# Mutating a nanobody against a YbaK domain protein, step by step

The target is a YbaK/aminoacyl-tRNA synthetase-associated domain-containing protein from the unclassified Microgenomates group.

Target sequence: MEGKPPSARELDKKGILYKLVSHLNSAHTAEEAAREIGLRLGQIVKSLLVEGHRHPPILVLVPGDKKIHFGKLGKILGDKSVFLCSPERTLEVTGYPVGIVTPFGLKTQLPIIIEEIVLEKDEVAVSSGTWGFEIVLSVNELKKATEAKIALFTK

Starting nanobody, numbered sequentially along the chain: DVQLVESGGGLVQPGGSLRLSCAYSGSGFSTAIFDWYRQAPGKERELVAGISRSLIPGADSTNYADSVKGRFTISRDSAKNTVYLQMNSLKPEDTAVYYCNAGRWDDDELYEYWGQGTQVTVSS

In silico complex, binder last:
């Protein structure tokens, strides 16, 4: 259907089961999003752009109640210096401003890693790439849709 | 307990070649990050070349300082636990002490280890 966010159009194209959930109030943080759609903070999955001294940009999916452990991520990526990209770099690479980055409808195809703990949930929410809407889907559908690698890299 | 021993330095004429070796002892060779640095008299130590392996997707990558691209090649031999720096078309500006560095994760913390260095002198 025309009028859907690019993220939702990608999911439709892939045959992924999801719900596009609207909320009335602004949700600029994972905590606010969890409150607005009635999920626990750990069910909110943040999409963060990371790169390193030598490693090109990669998107990591992290539960809202965890933070990236950069030592673990550096080991995984083979890079001594791994960091979150700036807001400007994030927009340039993903096509989404920070706060609404999503693994779907990306401007540039990116490798994706999902934090292992995310897969212990039943259902999760990711940003839609459009303020006021979240994509809610099962973790199985998230894995299917992203074809992501799985690793433990949070604290 | 990781040890690095560099060898292969020496005196060579401009345009010549040398091959440096860095012998690694200890566990973790296959997942360590290796870099060659150099330090010329009166200058700061600078990165020359690096080689690493990511666990995802499990591939090696290399990088080089602009001043050595096309002339130097870093490689490693897992059977011998040794990293090499092949240096071709050497210039007087390449004169320096060359140091091998290994970044090794113990648990999830990065530790770096240095060799004692090997002198390369390019002079006619």
């Amino acid at each position: 259907m025309e009028g859907k966010p690019p993220s939702a159009r990608e999911l439709d194209k892939k045959g992924i089961l999801y719900k596009l959930v609207s909320h009335l109030n602004s949700a600029h943080t994972a905590e606010e999003a969890a409150r607005e759609i009635g999920l626990r903070l750990g069910q909110i999955v943040k999409s963060l752009l990371v790169e390193g001294h030598r490693h090109p940009p990669i998107l990591v999916l992290v539960p809202g109640d965890k933070k990236i452990h950069f030592g673990k991520l550096g080991k995984i990526l083979g890079d001594k210096s791994v960091f979150l990209c700036s807001p400007e770099r994030t927009l340039e690479v993903t096509g989404y401003p920070v706060g609404i980055v999503t693994p779907f409808g990306l401007k540039t195809q990116l490798p994706i890693i999902i934090e292992e703990i995310v897969l212990e949930k039943d259902e999760v929410a990711v940003s839609s790439g459009t303020w006021g809407f979240e994509i809610v889907l099962s973790v199985n559908e998230l894995k299917k849709a992203t074809e992501a690698k799985i690793a433990l890299f949070t604290k | 307990d990781v040890q690095l021993v560099e060898s292969g330095g020496g005196l060579v004429q401009p345009g010549g070649s040398l091959r440096l070796s860095c012998a690694y002892s200890g566990s973790g060779f296959s997942t360590a990050i290796f870099d060659w640095y150099r330090q010329a008299p009166g200058k700061e130590r600078e990165l020359v070349a690096g080689i690493s392996r990511s666990l995802i997707p499990g591939a090696d990558s290399t990088n080089y300082a602009d001043s050595v691209k096309g002339r130097f090649t870093i490689s490693r031999d897992s059977a011998k636990n040794t990293v090499y720096l092949q240096m071709n078309s050497l210039k007087p500006e390449d004169t320096a002490v060359y140091y091998c560095n290994a970044g090794r994760w113990d648990d999830d913390e990065l530790y770096e280890y240095w060799g004692q260095g090997t002198q390369v002198t390019v002079s006619s």

All structures and binding outcomes here are computational estimates, and none has been measured.

## Step 1: R53N

The starting nanobody is our first template, the design each variant is compared with. Its R53, in CDR2, only grazes target G78. Which way, if any, does R53N move binding?

Prediction: Downward; binding deteriorates. N53 finds no lasting contact, and the backbone of binder D107 loses its hydrogen bond to target K75. These small changes do not clearly explain the decline.

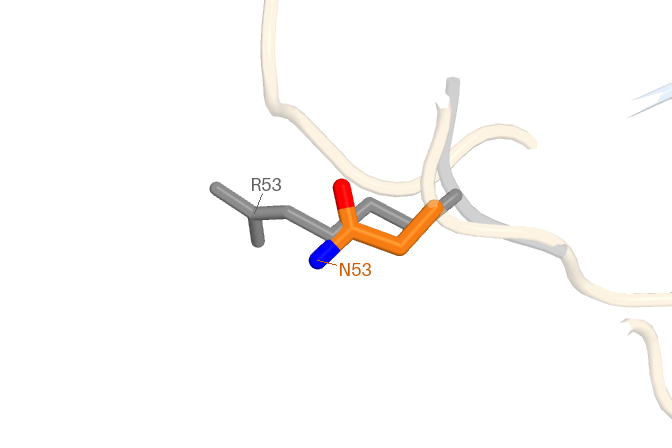
R53N, with the old side chain gray and the new one orange; target residues, blue in close-ups, are too distant to appear. Each close-up shows one of several predicted models, with close polar atoms joined by dashes; the text follows the consensus of the predictions, so the two can differ.

## Step 2: I33V

Binder I33, in CDR1, rests against the target loop of G78, D79 and K80. How does the I33V variant bind compared with the template?

Prediction: About as the template does, so I33 stays. Valine keeps G78 and K80 but lets go of D79. Binder W105 gains contact with K80, while binder D107 loses its bond to target K75. A smaller branched side chain appears adequate here.

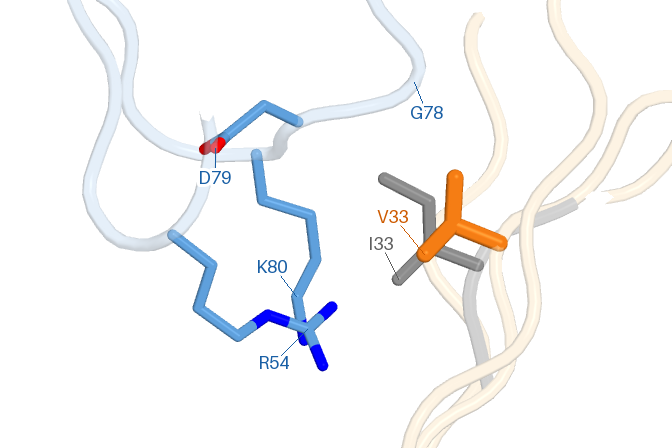
I33V beside target R54, G78, D79 and K80.

## Step 3: I33M, G50N and L110T

Binder I33 lies on target G78, D79 and K80, G50 in CDR2 brushes target R54, and L110 in CDR3 leans on K80. What happens to binding with I33M, G50N and L110T?

Prediction: It likely falls sharply. The complex cannot be modelled reliably, so the new contacts are unknown and no single mutation can be blamed.

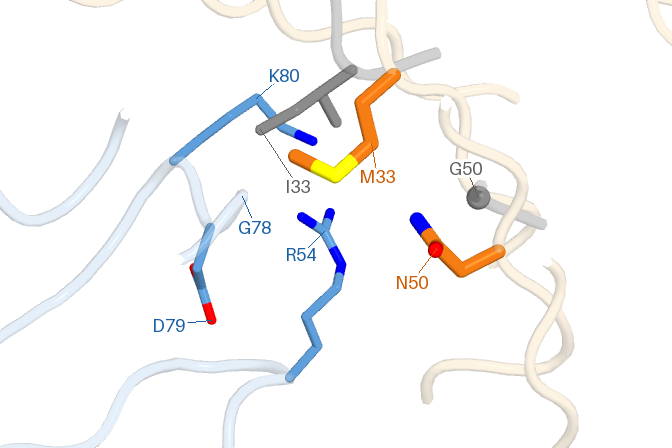
I33M and G50N with target R54, G78, D79 and K80.

## Step 4: R53Y

Binder R53 has just its glancing contact with target G78. Does the R53Y variant hold onto the target as well as before?

Prediction: Yes, and even better, making it the new template. Y53 only skims target I76, L77 and G78. However, binder S54 gains hydrogen bonds to target H55 and the L77 backbone, and binder L55 reaches target K149. Binder I56 loses contact with I76, and D107 its bond to target K75. The ring may help mainly by settling its CDR2 neighbours, which asparagine apparently cannot do.

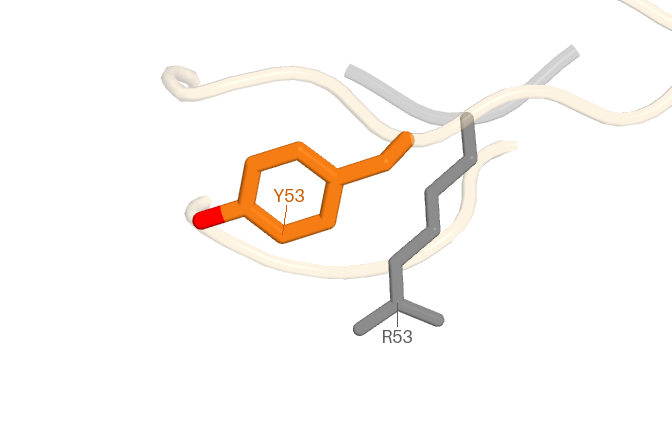
R53Y, with no target residue near enough to show.

## Step 5: S54D

Binder S54, in CDR2, now sits against target L77 and hydrogen-bonds to its backbone and to target H55. How does S54D stack up against the template?

Prediction: Far behind it. D54 has no stable contact, and binder L55 loses its backbone bond to target I76 and its contact with K149. Binder Y53 and A59 settle against target G78 and H55, respectively, without compensating. In this template, replacing the hydroxyl with a carboxylate seems to dislodge the loop.

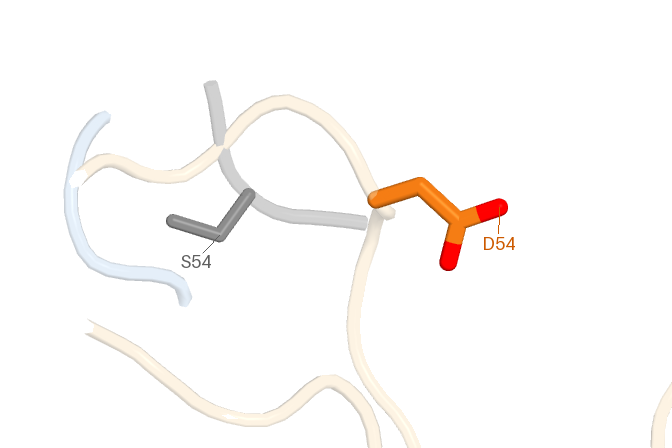
S54D, with the old binder overlaid on the new pose and no target residue near enough to show.

## Step 6: T31D, L55Y and Y111H

Binder T31, in CDR1, touches target K75. L55, in CDR2, contacts target I76, I113 and K149 and shares a backbone hydrogen bond with I76. Y111, in CDR3, has no regular partner on the target. How do T31D, L55Y and Y111H affect the bound state?

Prediction: It is stabilised, and all three mutations enter the template. D31 forms a salt bridge with K75. Y55 keeps the I76 bond, lies across target I76, K149, I150 and A151, and hydrogen-bonds to K149 and the I150 backbone. The backbone of binder P57 also bonds to K149, while H111 remains unengaged. Charge pairing and tyrosine's longer reach are both plausible causes, but this step cannot separate them.

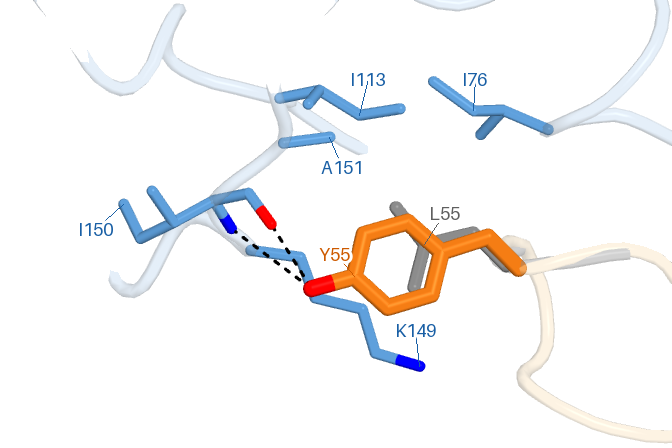
L55Y among target I76, I113, K149, I150 and A151.

## Step 7: I33L, D108F and L110E

Binder I33 covers target G78, D79 and K80. In CDR3, D108 grazes target H69 and G71, and L110 rests on K80. In which direction, if any, do I33L, D108F and L110E shift binding?

Prediction: Steeply downward, with no dependable model of the complex. As in step 3, both I33 and L110 are replaced, so disturbed packing around K80 is one possibility.

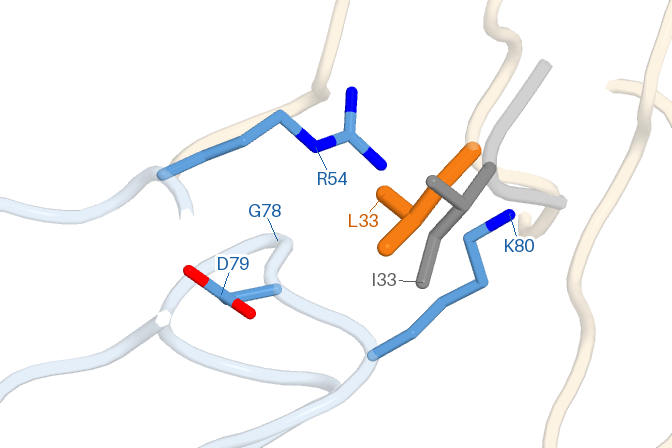
I33L beside target R54, G78, D79 and K80.

## Step 8: I56V

Binder I56, in CDR2, nestles among target H55, L77, P111, I113 and K149, with its backbone hydrogen-bonded to H55. How does the I56V variant bind relative to the template?

Prediction: Much the same, and I56 stays. Valine retains the hydrogen bond and touches P111, I113 and K149. The packing it gives up against H55 and L77 seems to matter little.

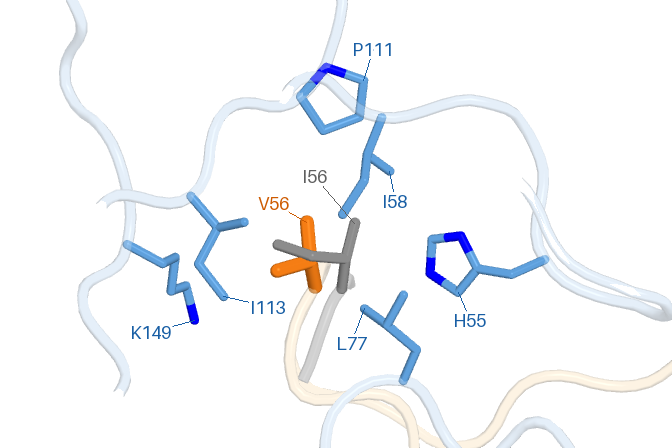
I56V among target H55, I58, L77, P111, I113 and K149.

## Step 9: I56F

The site around binder I56 is largely nonpolar, lined by target L77, P111 and I113. What happens to binding with I56F?

Prediction: It likely drops a long way. F56 touches target I58, P111 and K149 but no longer L77 or I113, and binder S54 also loses its packing against L77. Since isoleucine and valine both fit, the site probably prefers a compact branched side chain to a bulky ring.

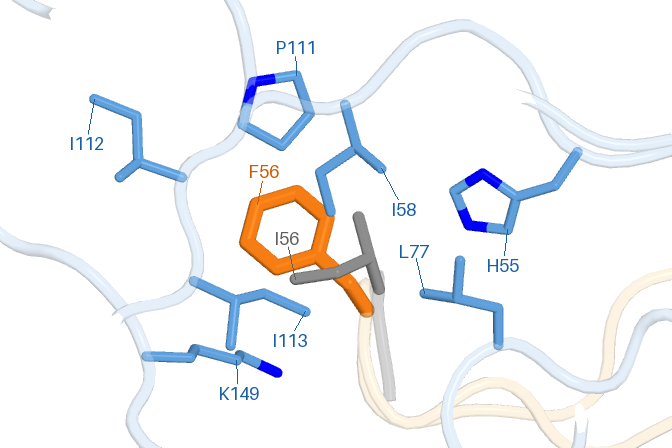
I56F with nearby target residues including I58, L77, P111, I113 and K149.

## Step 10: D31I, Y55W and W105L

Binder D31 pairs with target K75, and Y55 spans target I76 and K149 to A151. W105, in CDR3, covers target G71, G74, K75 and K80 and bonds to the D79 backbone. With D31I, Y55W and W105L, does the nanobody hold on as well?

Prediction: No, far less well, and no trustworthy bound structure emerges. A charge, a hydroxyl and a broad ring are removed from their sites together, and any of these losses could matter.

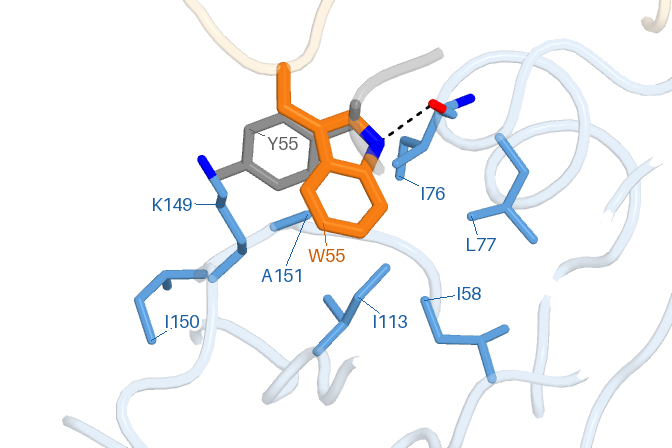
Y55W with nearby target residues including I76, K149, I150 and A151.

## Step 11: N101K, D107S and D108L

In the binder's CDR3, N101 hydrogen-bonds to target K80 and D107 to target H69, while D108 brushes H69 and G71. Where do N101K, D107S and D108L place the variant against the template?

Prediction: Far behind it. Its placement is too uncertain to read contacts from, but removing two acids and adding a lysine plausibly suits this lysine-rich surface poorly.

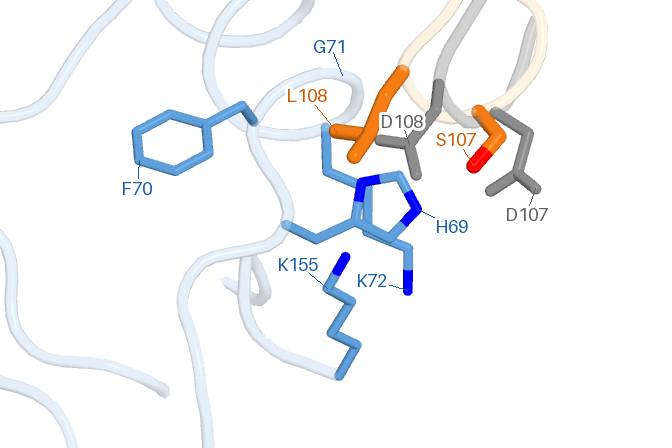
D107S and D108L overlaid on the earlier pose, near target H69, F70, G71, K72 and K155.

## Step 12: Y55N

Binder Y55 bridges I76 on a target helix and K149, I150 and A151 on a target strand. What is the impact of Y55N on the bound state?

Prediction: It is strongly destabilised, leaving no reliable docking arrangement. This single mutation shows that position 55 matters in its own right. Asparagine is probably too short and polar to cover the surface that leucine or tyrosine does.

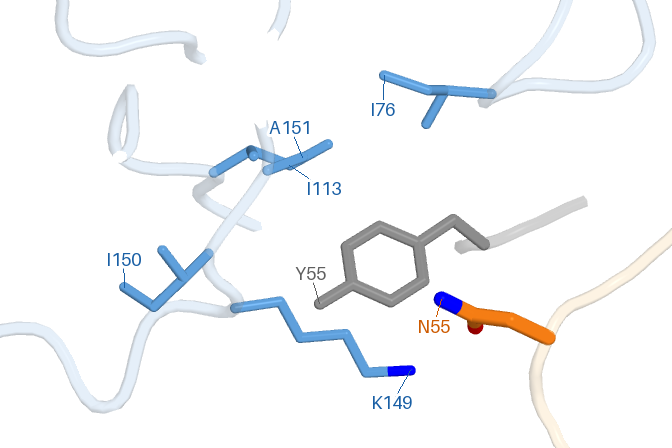
Y55N overlaid on the earlier pose, near target I76, I113, K149, I150 and A151.

## Step 13: G50Y

Binder G50, in CDR2, has no side chain and only faint contact with target R54. Which way, if any, does G50Y move binding?

Prediction: Downward, by a wide margin. Y50 does lie against R54, but binder S52 loses its hydrogen bond to the target G78 backbone, and S54 loses those to target H55 and L77. The added bulk may wedge CDR2 away, costing more than the new contact returns.

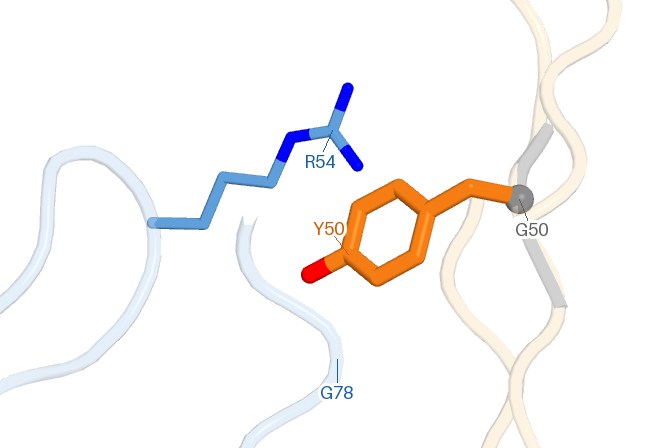
G50Y near target R54 and G78, with the old binder overlaid on the new pose.

## Step 14: S54D

Binder S54 still bonds to target H55 and the L77 backbone, in a template that now includes T31D, L55Y and Y111H. How does the S54D variant bind compared with this template?

Prediction: More tightly, and it becomes the template. D54 keeps a hydrogen bond to H55, though it leaves L77. The backbone of binder I56 now bonds to target K149 instead of H55, and I56 stops packing against either.

The same mutation is strongly unfavourable in step 5, so context matters. Perhaps Y55 anchors the loop well enough to accommodate aspartate, although its role is not isolated from those of D31 and H111.

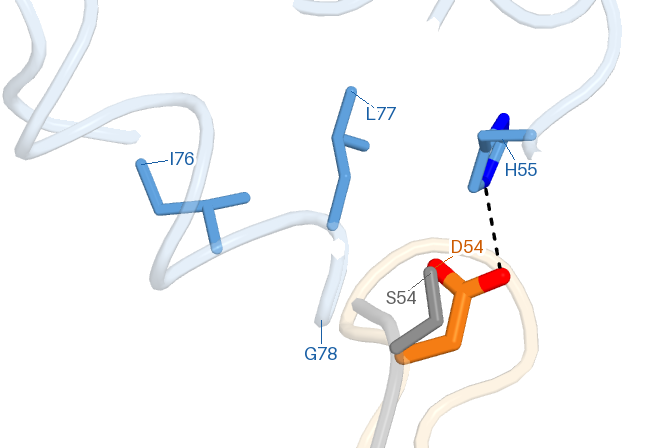
S54D beside target H55, I76, L77 and G78.

## Step 15: E112W

Binder E112, in CDR3, forms a salt bridge with target K80. What happens to binding with E112W?

Prediction: It likely goes down sharply. W112 touches K80 but cannot pair with its charge. Binder D35 and N101 also lose their polar links to K80, and W105 its bond to target D79, while binder D108 gains contact with target K72. E112 seems to hold the lysine in position for a whole network.

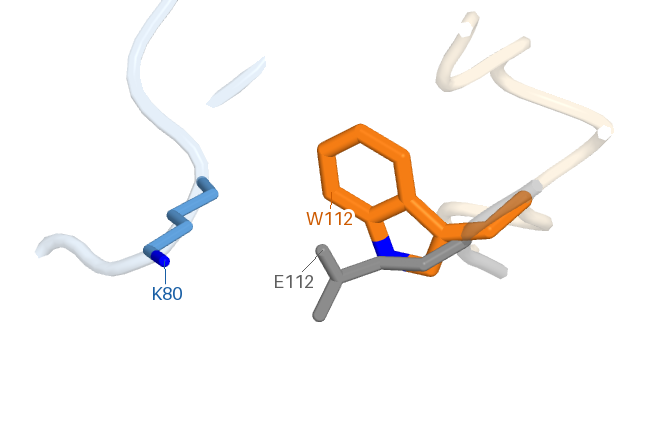
E112W beside target K80.

## Step 16: Y55D, N101Y and D107L

Binder Y55 lies across target I76 and K149 to A151, N101 bonds to target K80, and D107 bonds to target H69. With Y55D, N101Y and D107L, is the hold as good as before?

Prediction: No, it is much weaker, and the bound arrangement is unresolved. Losing the Y55 ring could be enough, judging by step 12, but the other mutations may contribute.

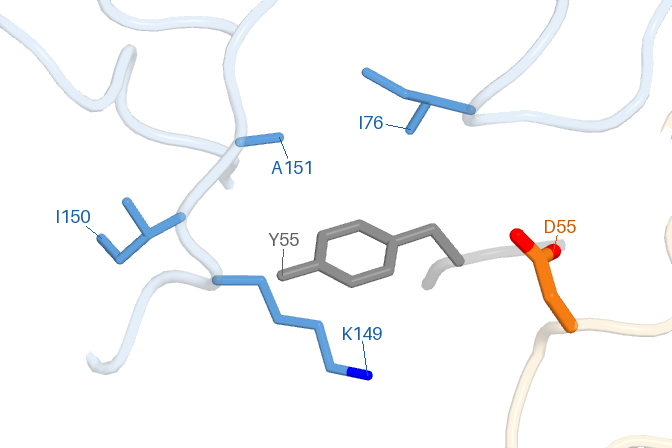
Y55D overlaid on the earlier pose, near target I76, K149, I150 and A151.

## Step 17: N101Q, W105N and D107E

Binder N101 and D107 bond to target K80 and H69, respectively, and W105 stretches from the target helix at G71 to the loop at K80. How does a variant with N101Q, W105N and D107E stack up against the template?

Prediction: Far behind it, with no credible complex to inspect. Losing tryptophan's broad surface is the largest chemical change, though lengthening the two polar side chains could also misplace their bonds.

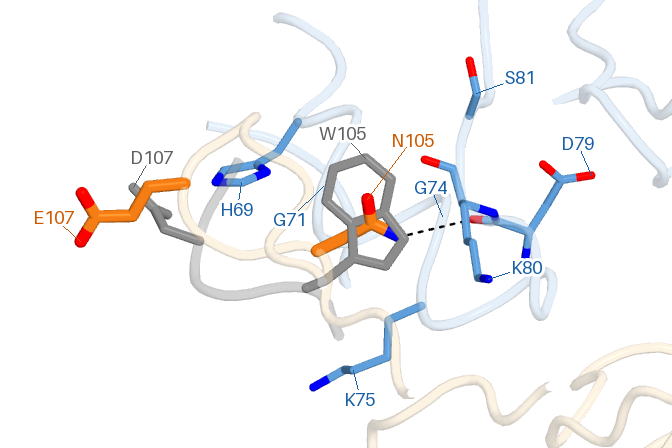
W105N and D107E with nearby target residues including H69, G71, G74, K75, D79 and K80.

## What this target wants from a binder

The best design comes from step 14. It carries T31D, R53Y, S54D, L55Y and Y111H, and is predicted to bind far better than the starting nanobody.

Final sequence: DVQLVESGGGLVQPGGSLRLSCAYSGSGFSDAIFDWYRQAPGKERELVAGISYDYIPGADSTNYADSVKGRFTISRDSAKNTVYLQMNSLKPEDTAVYYCNAGRWDDDELHEYWGQGTQVTVSS

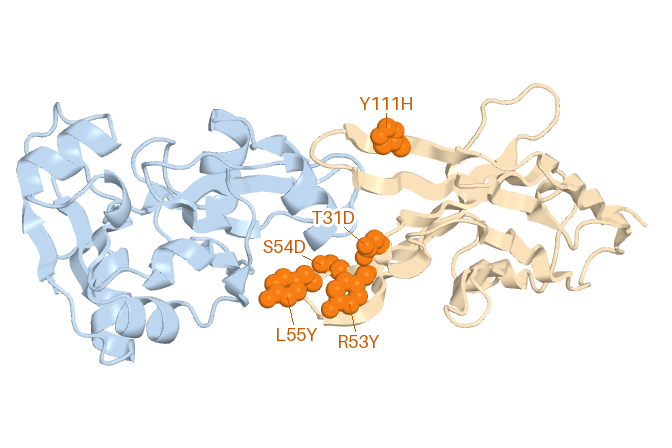
The final complex, with the target pale blue, the binder pale orange and side chains that differ from the start as orange spheres.

The predictions favor acidic and polar partners for the target's basic residues. Binder D35, N101 and E112 surround target K80, D35 and framework N63 engage target R54, and D31 pairs with target K75. Nearby, binder D107 bonds to target H69, and I33, W105 and L110 supply nonpolar packing, with valine also tolerated at 33. The individual value of several of these residues is inferred from contacts and combined mutations alone.

In CDR2, they favor tyrosine at 53, tyrosine at 55 to span the target's helix and strand, and a compact branched residue at 56. Aspartate at 54 helps only in the template carrying D31, Y55 and H111, so a rejected mutation can merit another try once its surroundings change.

They disfavor bulky rings at binder positions 50 and 56, asparagine at 53 or 55, and trading the E112 salt bridge for aromatic packing.